# Reading a Nanobody Interface, One Substitution at a Time

The surface in question is a mostly nonpolar patch flanked by charge. Two helices supply leucines along with lysine, aspartate and glutamate side chains, while a strand and two loops complete the patch. It belongs to a DUF370 domain-containing protein from a Clostridiaceae bacterium, and the binder covering it is a nanobody, a single antibody domain that reaches its target mainly through three variable loops, CDR1 to CDR3. Every structure and every outcome below is computed, not measured.

Target sequence: MAMYVNIGADIVMSAKNIIGVFDLDLLSAESVQPTNLKLLKMYEDSGFLHIIGDKIPRMAVLTLTGVWLSPLSPETLRQRLEKS

Starting binder sequence: QVQLQESGGGLVQPGGSLRLSCAASGRNSFSLFAGWFRQAPGKGREFVASIISNNGRTDYTDSVKGRFTISRDNAKNTMYLQMNNLKPEDTATYYCARTLLTLNPRDEDEYDHWGQGTQVTVSS

A model of the two together, with the target as the first chain:
Amino acid sequence: MAMYVNIGADIVMSAKNIIGVFDLDLLSAESVQPTNLKLLKMYEDSGFLHIIGDKIPRMAVLTLTGVWLSPLSPETLRQRLEKS
Amino acid sequence: QVQLQESGGGLVQPGGSLRLSCAASGRNSFSLFAGWFRQAPGKGREFVASIISNNGRTDYTDSVKGRFTISRDNAKNTMYLQMNNLKPEDTATYYCARTLLTLNPRDEDEYDHWGQGTQVTVSS
Repeated sequence: MAMYVNIGADIVMSAKNIIGVFDLDLLSAESVQPTNLKLLKMYEDSGFLHIIGDKIPRMAVLTLTGVWLSPLSPETLRQRLEKS
Repeated sequence: QVQLQESGGGLVQPGGSLRLSCAASGRNSFSLFAGWFRQAPGKGREFVASIISNNGRTDYTDSVKGRFTISRDNAKNTMYLQMNNLKPEDTATYYCARTLLTLNPRDEDEYDHWGQGTQVTVSS
């Protein structure tokens, strides 16, 4: 049976849809752009970037349906996934 | 709709200091990238400083490094520019700006929300 997890603001999805998670606190404004920022921008430009809630996002959750920016930390998501 | 309001501009002598504020209001007003730009009369708007909201990493144009400090109070949804050791060439209208994501925070065309500007005049 597939495990379900809340990724913030009542957005619940099957854990098997989660491809990856990365920490937005590691973004850089320097001239050499990190690969994760380019990925996020590509999803935004294509219309598949989703913002969860009103608070500053702490993580980006890469899923089969796009990328979700969540105010939850990567550690919080990891803990929720472990309680399954 | 997001609204940005600058404040703190004024007239100051060379060597003086000013602190600019940029308060954001409206729902969904958080963005990951924010910055200050300035425009002197008859010139184009130029990059001054930027900050990434979630980690506080900053960038500055060379002419202001060591003199200007950008910061952010995420609880107040307010960005600041502390300007020390001001020079006549710093005279300009200063604008704050925000966007969700950009690969080039120095490029004014990347920002989708702008304030109306506050005047800073450094008289010799």

Residues are numbered sequentially along each chain, not by an antibody scheme.

In the starting model, CDR1 of the binder places Phe30 against target residues Asp54, Lys55 and Ile56, Leu32 against Pro57, and Phe33 against Leu37. In CDR2, binder Ile52 lies on target Leu27 and Ser28, while the side chains of Asn54 and Asn55 hydrogen-bond to the target backbone around Leu24, Asp25 and Leu27. CDR3 brings three leucines: Leu100 meets target Ile51, Leu101 meets Leu40, Lys41 and Glu44, and Leu103 meets Leu37 and Lys38. Binder Pro105 touches target Ala29.

Each candidate is compared with the parent, meaning the best design so far. Try to answer each question before reading on.

## 1. P105M

What happens when the proline at position 105, late in the binder's CDR3, becomes methionine?

Prediction: affinity is essentially unchanged, so the starting design remains the parent. Pro105 rests against target Ala29, whereas Met105 makes no lasting contact with the target. Losing that touch costs little in the model, which suggests that this edge of the interface contributes little.

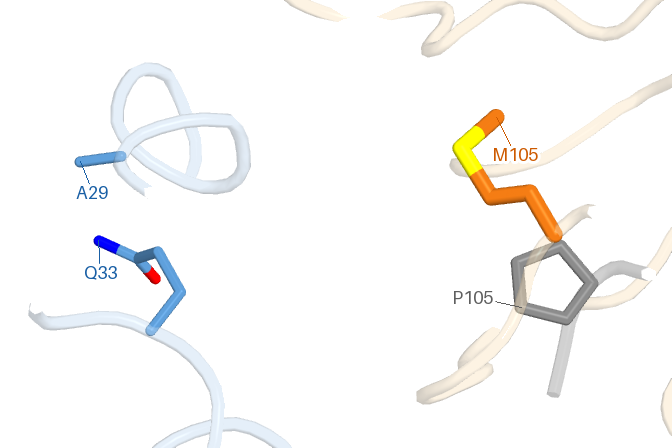
Close-up of P105M, with the old side chain gray, the new one orange, and target residues Ala29 and Gln33 blue. The close-ups each come from a single predicted structure, whose polar contacts are dashed; the description keeps to bonds found in a majority of the models.

## 2. S53L/D59Q

Two CDR2 positions change together: serine 53 to leucine and aspartate 59 to glutamine. What does the pair do?

Prediction: affinity increases, and this candidate becomes the parent. Residue 53 only grazes target Ile56, before and after. Asp59 had no steady partner, while Gln59 hydrogen-bonds with target Glu30 and lies against it. A neutral side chain plausibly suits a spot beside a glutamate better than an acidic one. Still, the two substitutions arrived together, so the gain can't be assigned to either.

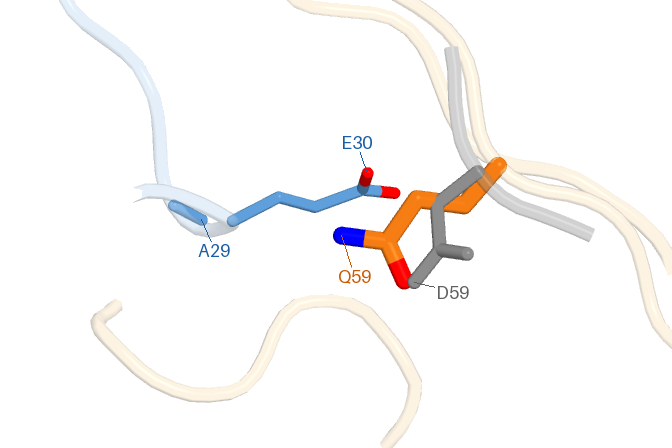
Close-up of D59Q, with target residues Ala29 and Glu30.

## 3. F30V

Phenylalanine 30 sits in the binder's CDR1. How does the much smaller valine compare?

Prediction: F30V is expected to enhance affinity, and it is carried forward. In the parent, Phe30 lies against target Ile51. Val30 keeps that contact and also meets Asp54 and Pro57. The likely reading is that a compact nonpolar side chain fits here better than a large aromatic ring.

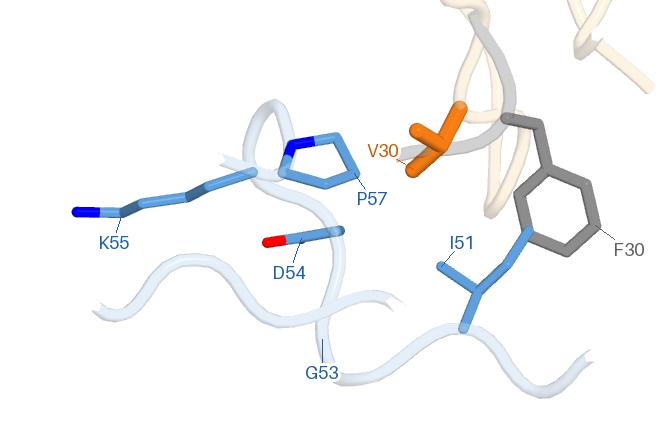
Close-up of F30V, with target residues Ile51, Gly53, Asp54, Lys55 and Pro57.

## 4. L32I

Also in CDR1, leucine 32 is exchanged for isoleucine, which has the same atoms in a different branching pattern. Does the shape matter?

Prediction: no real change in affinity, and the parent stays as it was. Both side chains rest on target Pro57. Elsewhere, the hydrogen bond from binder Asn54 to the backbone of target Asp25 disappears, without a visible penalty. The two residues are alike in size and greasiness, which probably explains the tie.

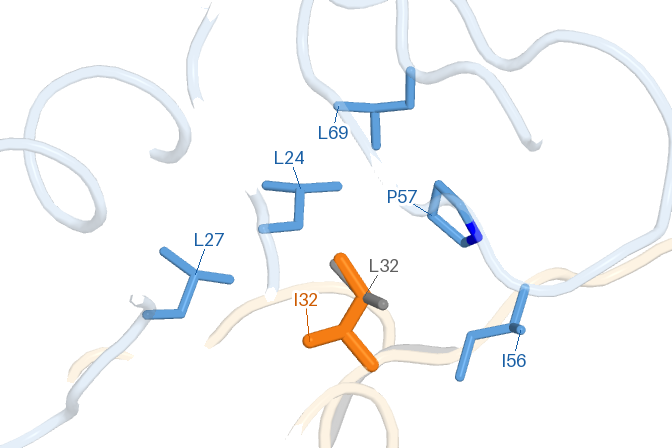
Close-up of L32I, with target residues Leu24, Leu27, Ile56, Pro57 and Leu69.

## 5. T99I

Threonine 99 stands at the beginning of the binder's CDR3. What if it becomes the more nonpolar isoleucine?

Prediction: affinity holds level, so the parent is kept. Neither Thr99 nor Ile99 has a steady contact with the target. Binder Phe33 does pick up a touch on target Ala29, but that brings no clear benefit. A side chain that doesn't reach the target has little direct influence, so a neutral result is unsurprising.

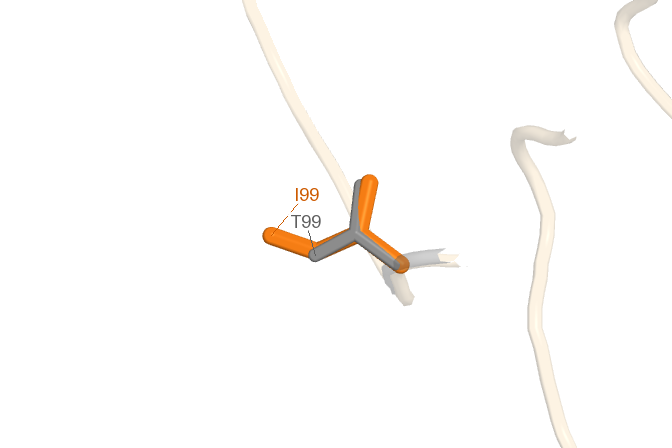
Close-up of T99I, where no target residue is close enough to be drawn.

## 6. L100D

Next in CDR3 is leucine 100. What follows from replacing it with negatively charged aspartate?

Prediction: affinity decreases sharply, and the candidate is set aside. Leu100 lies against target Ile51; Asp100 loses that contact and sits near target Glu44, which carries the same charge. New touches by binder Val30 on Lys55 and Phe33 on Ala29 do not compensate. Loss of a nonpolar contact together with charge repulsion is the probable cause.

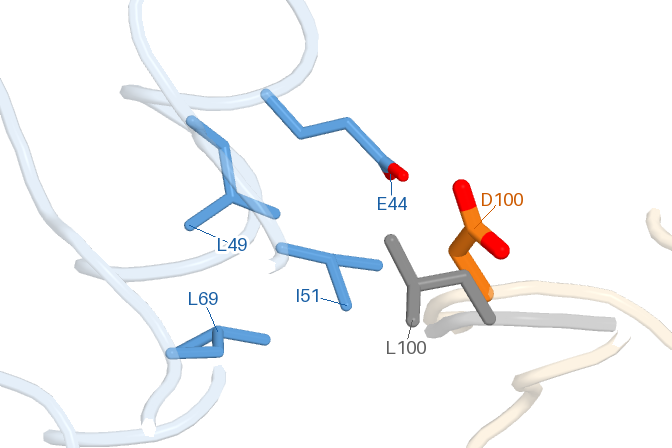
Close-up of L100D, with target residues Glu44, Leu49, Ile51 and Leu69.

## 7. L100Y

The same leucine can instead become tyrosine, which is large and aromatic but uncharged. Is that easier to accommodate?

Prediction: again a large drop in affinity, leaving the parent in place. Tyr100 still rests on target Ile51, so the direct contact survives. Two others vanish: binder Asn54 with Ile56, and binder Arg57 with Leu26. These losses look too modest to account for the size of the drop. Tyrosine's extra bulk may be poorly tolerated, but the contacts don't settle it.

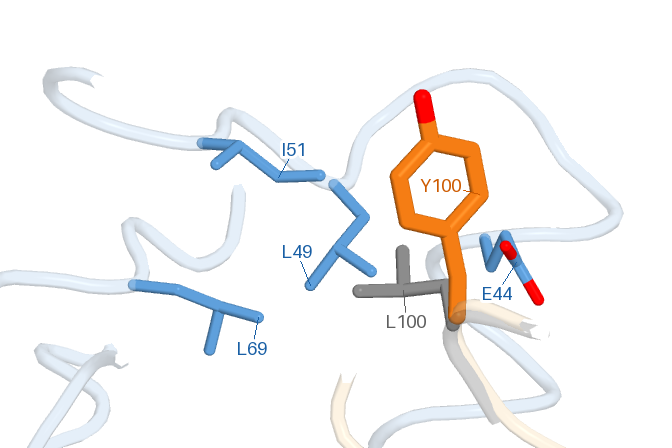
Close-up of L100Y, with target residues Glu44, Leu49, Ile51 and Leu69.

## 8. N54I

In CDR2, asparagine 54 uses its side chain to hydrogen-bond with the target. Can nonpolar isoleucine take its place?

Prediction: affinity increases, and N54I joins the parent. Asn54 touches target Leu24 and Ile56 and hydrogen-bonds to the backbone of Asp25 and Pro57. Ile54 gives up those bonds, keeps both touches and adds one on Arg58. Binder Leu100 also gains target Leu69, though binder Asn55 loses a bond to the backbone of Leu24. Nonpolar contact seems to be worth more here than the polar bonds it replaces.

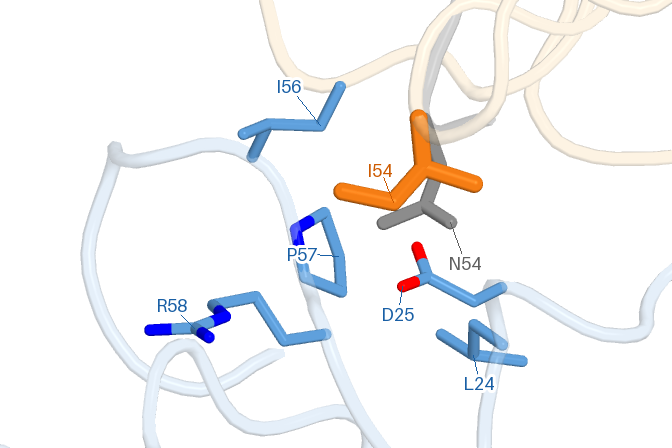
Close-up of N54I, with target residues Leu24, Asp25, Ile56, Pro57 and Arg58.

## 9. N55A

Next door, asparagine 55 is cut back to alanine. Does this position behave like its neighbor?

Prediction: N55A is expected to reduce affinity, so the parent stands. The Asn55 side chain hydrogen-bonds to the backbone of target Asp25 and Leu27. Ala55 cannot do so, although it still touches Asp25 and adds Ser28. Binder Arg57 also loses its bonds to the backbone of Leu26 and Leu27, and binder Gln59 leaves Glu30. The lost hydrogen bonding is the likeliest explanation.

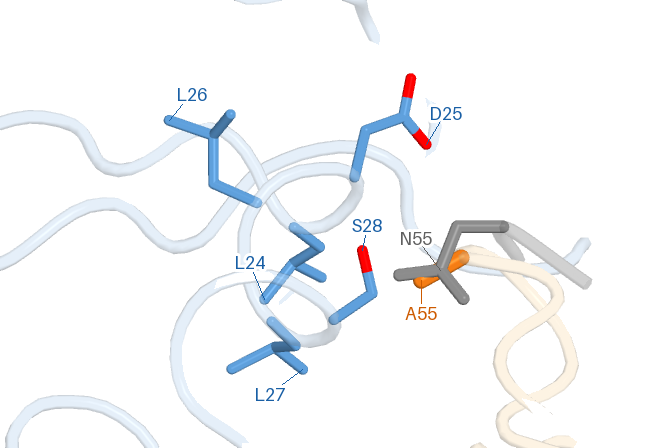
Close-up of N55A, with target residues Leu24, Asp25, Leu26, Leu27 and Ser28.

## 10. I54V

Position 54 now holds isoleucine. What does trimming it to valine, one carbon smaller, do?

Prediction: affinity is about the same, and isoleucine stays in the parent. Val54 touches the same target residues, Leu24, Ile56 and Arg58. Around it, binder Asn55 gains a hydrogen bond to the backbone of Leu24 while binder Arg57 loses one to that of Leu26. Two branched, nonpolar side chains of similar size appear interchangeable here.

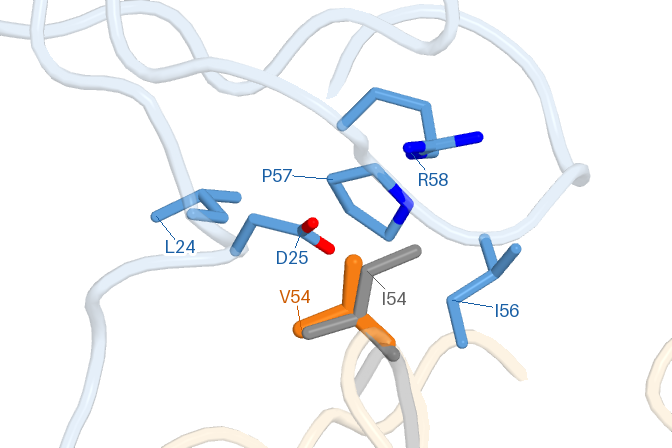
Close-up of I54V, with target residues Leu24, Asp25, Ile56, Pro57 and Arg58.

## 11. R57H/L101Q

This candidate pairs a CDR2 substitution, arginine 57 to histidine, with a CDR3 one, leucine 101 to glutamine. How does the combination fare?

Prediction: affinity falls steeply, and neither substitution is kept. In the parent, the Arg57 side chain hydrogen-bonds to the backbone of target Leu26 and Leu27 and touches Ser28. Leu101 lies against target Leu40, Lys41 and Glu44, and its own backbone hydrogen-bonds to Lys41. The model places neither new residue reliably. Swapping a nonpolar leucine for polar glutamine could contribute, but the pair does not show which change matters more.

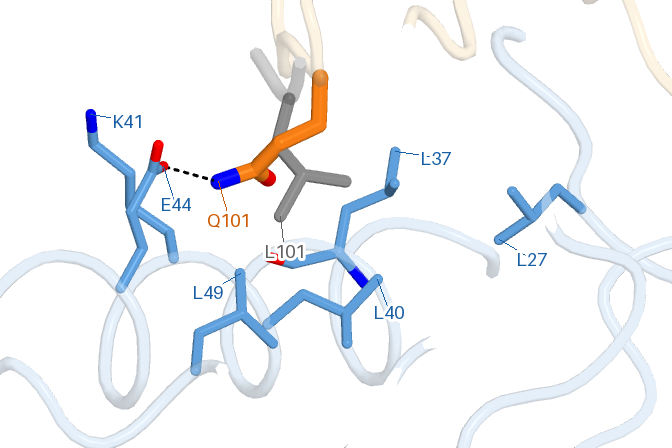
Close-up of L101Q, with target residues Leu27, Leu37, Leu40, Lys41, Glu44 and Leu49.

## 12. L103F

Leucine 103, farther along CDR3, becomes phenylalanine. Does a bigger side chain with more reach help?

Prediction: affinity decreases, and the parent is retained. Leu103 meets target Leu37 and Lys38; Phe103 meets both and adds Gln33 and Lys41. Binder Asn74 and Leu101 also gain touches, on Ile56 and Leu37, while binder Arg57 loses Ser28. More contacts, then, accompany a poorer prediction. The ring may simply be too bulky for this spot, though the contacts alone don't prove it.

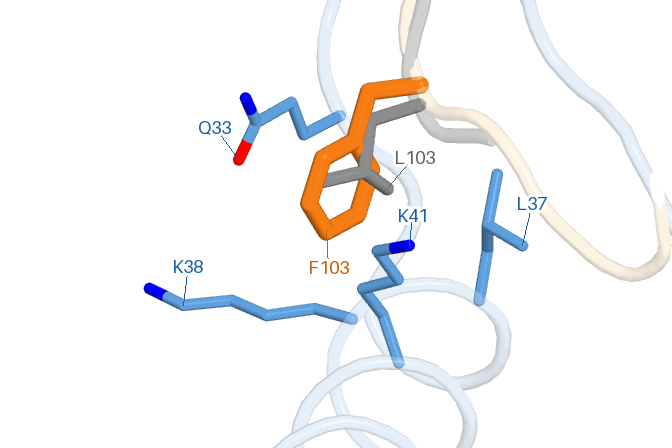
Close-up of L103F, with target residues Gln33, Leu37, Lys38 and Lys41.

## 13. F33V/L101Y

Here phenylalanine 33 of CDR1 becomes valine while leucine 101 of CDR3 becomes tyrosine. What comes of changing both?

Prediction: a large decrease in affinity, with the parent unchanged. Phe33 had rested on target Leu27 and Leu37, and Leu101 on Leu40, Lys41 and Glu44, with a backbone hydrogen bond to Lys41. Neither replacement settles into a dependable position in the model. One nonpolar side chain shrinks as another gives way to a larger, partly polar one; their separate effects cannot be told apart.

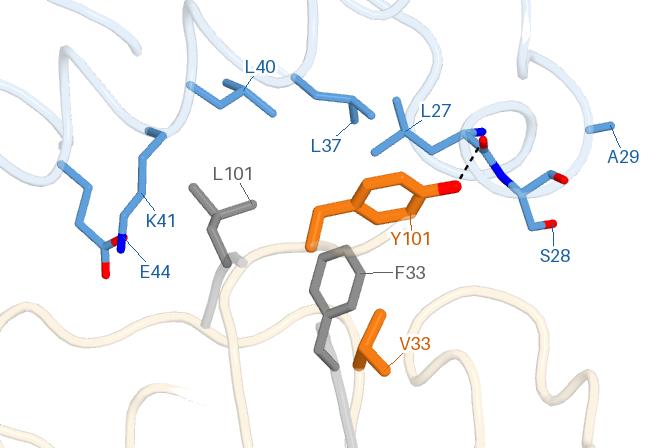
Close-up of F33V/L101Y, with target residues Leu27, Ser28, Ala29, Leu37, Leu40, Lys41 and Glu44.

## 14. L103G

Position 103 again, this time with glycine, which has no side chain to speak of. Is the leucine needed?

Prediction: L103G is expected to reduce affinity, so leucine remains. The contacts of Leu103 with target Leu37 and Lys38 shrink to a faint brush with Ala29 and Leu37. Binder Leu101 gains a touch on Leu37, but binder Arg57 loses its hydrogen bond to the backbone of Leu26. Missing nonpolar contact is the simplest explanation.

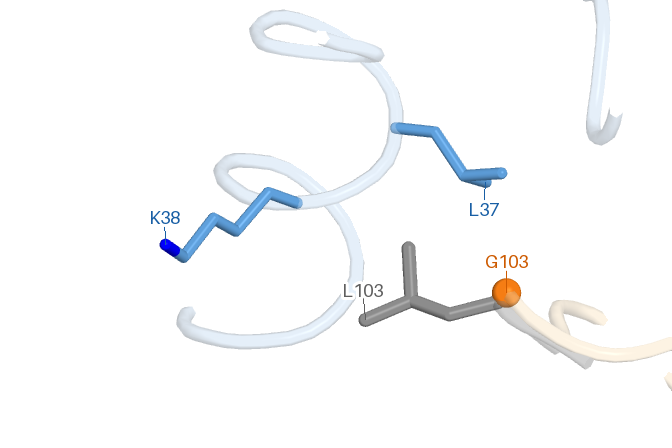
Close-up of L103G, with target residues Leu37 and Lys38.

## 15. L100G/L103I

Two CDR3 leucines change at once, 100 to glycine and 103 to isoleucine. What is the joint effect?

Prediction: affinity drops by a large margin, and the parent carries on. Leu100 had covered target Ile51 and Leu69, and Leu103 had covered Leu37 and Lys38. In the new model, neither position is placed with any certainty. Removing the side chain at 100 probably hurts, since its nonpolar contact goes with it, but the share due to L103I stays unknown.

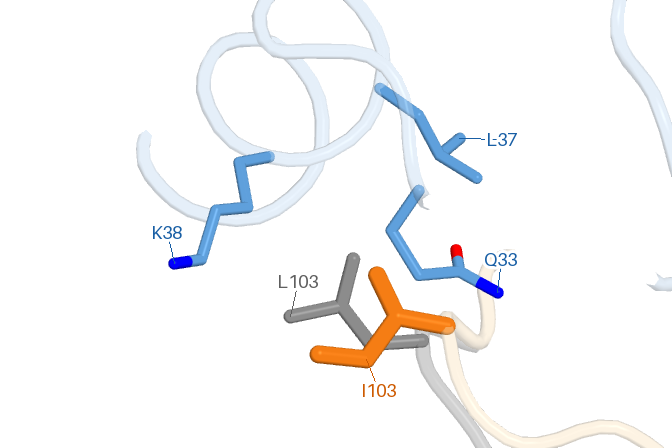
Close-up of L103I, with target residues Gln33, Leu37 and Lys38.

## 16. L101E

Leucine 101 is now changed on its own, to glutamate. How does a negative charge do at this point in CDR3?

Prediction: affinity is sharply reduced, and the parent holds. Glu101 still touches target Leu40 and Lys41, but it sits close to target Glu44, and the backbone hydrogen bond to Lys41 is gone. Binder Asp112 also comes near Glu44, and binder Leu100 loses Leu69. Small gains by binder Ile54 on Asp25 and Asn74 on Ile56 do not offset this. Repulsion between like charges is a reasonable inference.

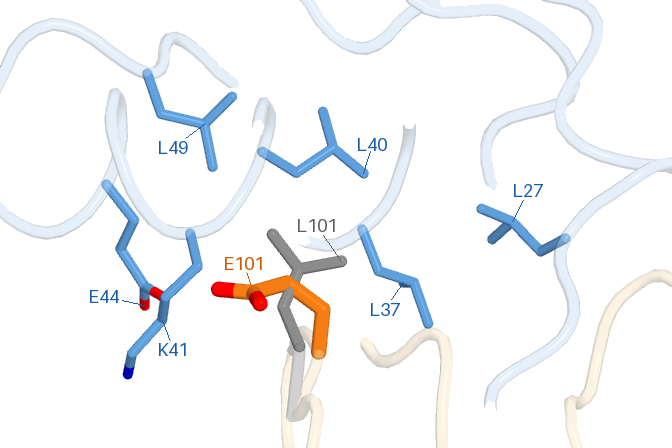
Close-up of L101E, with target residues Leu27, Leu37, Leu40, Lys41, Glu44 and Leu49.

## 17. F33M

Phenylalanine 33 in CDR1 is replaced, alone, by methionine, which is nonpolar but flexible and not aromatic. Is being nonpolar enough?

Prediction: no, affinity decreases greatly, and phenylalanine is kept. Phe33 rests on target Leu27 and Leu37, while Met33 finds no steady contact at all. The broad, rigid ring seems to matter here in a way that a flexible chain doesn't reproduce.

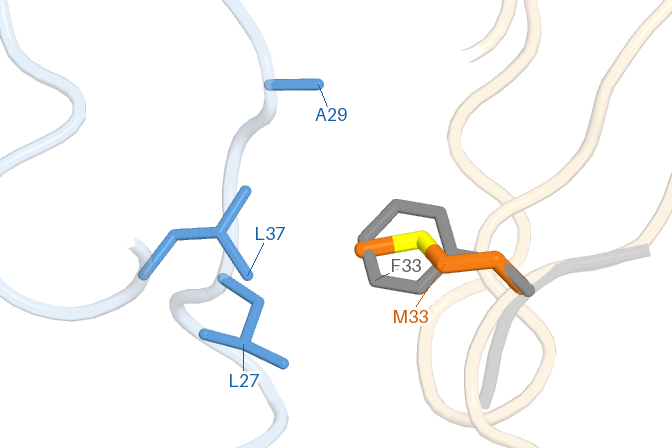
Close-up of F33M, with target residues Leu27, Ala29 and Leu37.

## 18. R57K

Arginine 57 in CDR2 becomes lysine, keeping the positive charge. Does the exact side chain matter?

Prediction: affinity is about equal, so the parent keeps its arginine. Arg57 hydrogen-bonds to the backbone of target Leu26 and Leu27 and touches Ser28; Lys57 retains only the bond to Leu27. That one bond, with the charge preserved, may be sufficient.

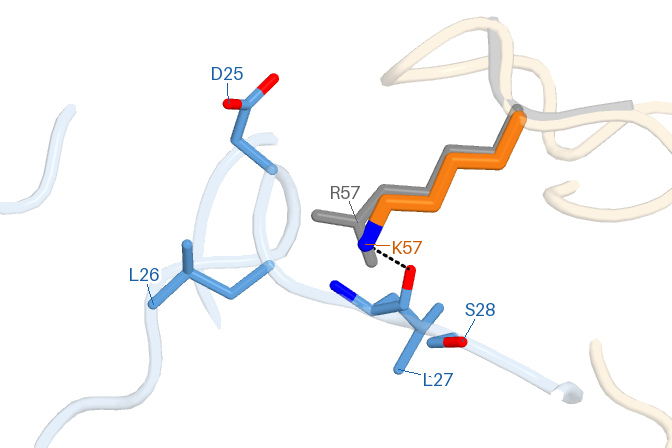
Close-up of R57K, with target residues Asp25, Leu26, Leu27 and Ser28.

## The best design

The overall best is the candidate from trial 8, which carries S53L, D59Q, F30V and N54I. Its predicted affinity is far higher than that of the starting design.

Final binder sequence: QVQLQESGGGLVQPGGSLRLSCAASGRNSVSLFAGWFRQAPGKGREFVASIILINGRTQYTDSVKGRFTISRDNAKNTMYLQMNNLKPEDTATYYCARTLLTLNPRDEDEYDHWGQGTQVTVSS

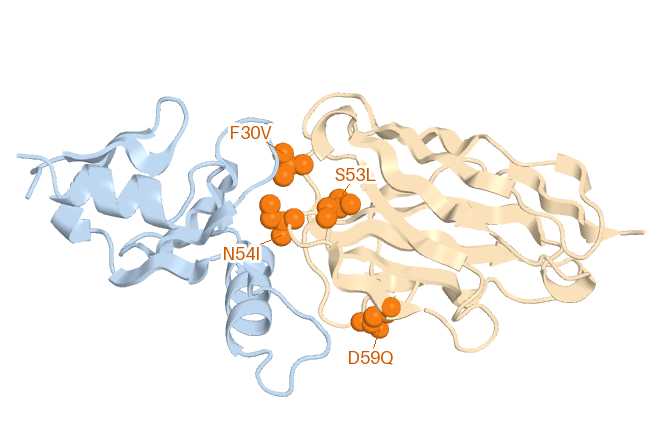
The whole final complex, with the target pale blue, the binder pale orange, and the side chains that differ from the start shown as orange spheres.

## What this target wants from a binder

The predictions favor a nonpolar core built from CDR3 and CDR1. At binder position 100, leucine facing target Ile51 and Leu69 is preferred; aspartate and tyrosine each cost a great deal. At 101, leucine beside Leu40, Lys41 and Glu44 is favored. Glutamate alone is strongly unfavorable, while glutamine and tyrosine were seen only within losing pairs. Position 103 suits leucine against Leu37 and Lys38, since both phenylalanine and glycine lower the prediction; isoleucine remains unresolved. Position 33 calls for phenylalanine over Leu27 and Leu37. Methionine fails to replace it, and valine was tried only in a pair.

CDR2 needs a mixture. Position 54 favors a branched nonpolar side chain, isoleucine or valine, whereas position 55 favors asparagine, whose side chain bonds to the target backbone. Arginine and lysine serve equally at 57, with histidine untested on its own. Valine is preferred to phenylalanine at 30. Glutamine at 59 is promising beside Glu30, but it shares its credit with leucine at 53.

Positions 32, 99 and 105 tolerated the one substitution tried at each, so they offer room for change but no demonstrated gain. The main things to avoid are negative charge near target Glu44 and the loss of the nonpolar side chains at the core. Adding contacts is no guarantee either: phenylalanine at 103 touches more of the target, yet its predicted affinity is lower.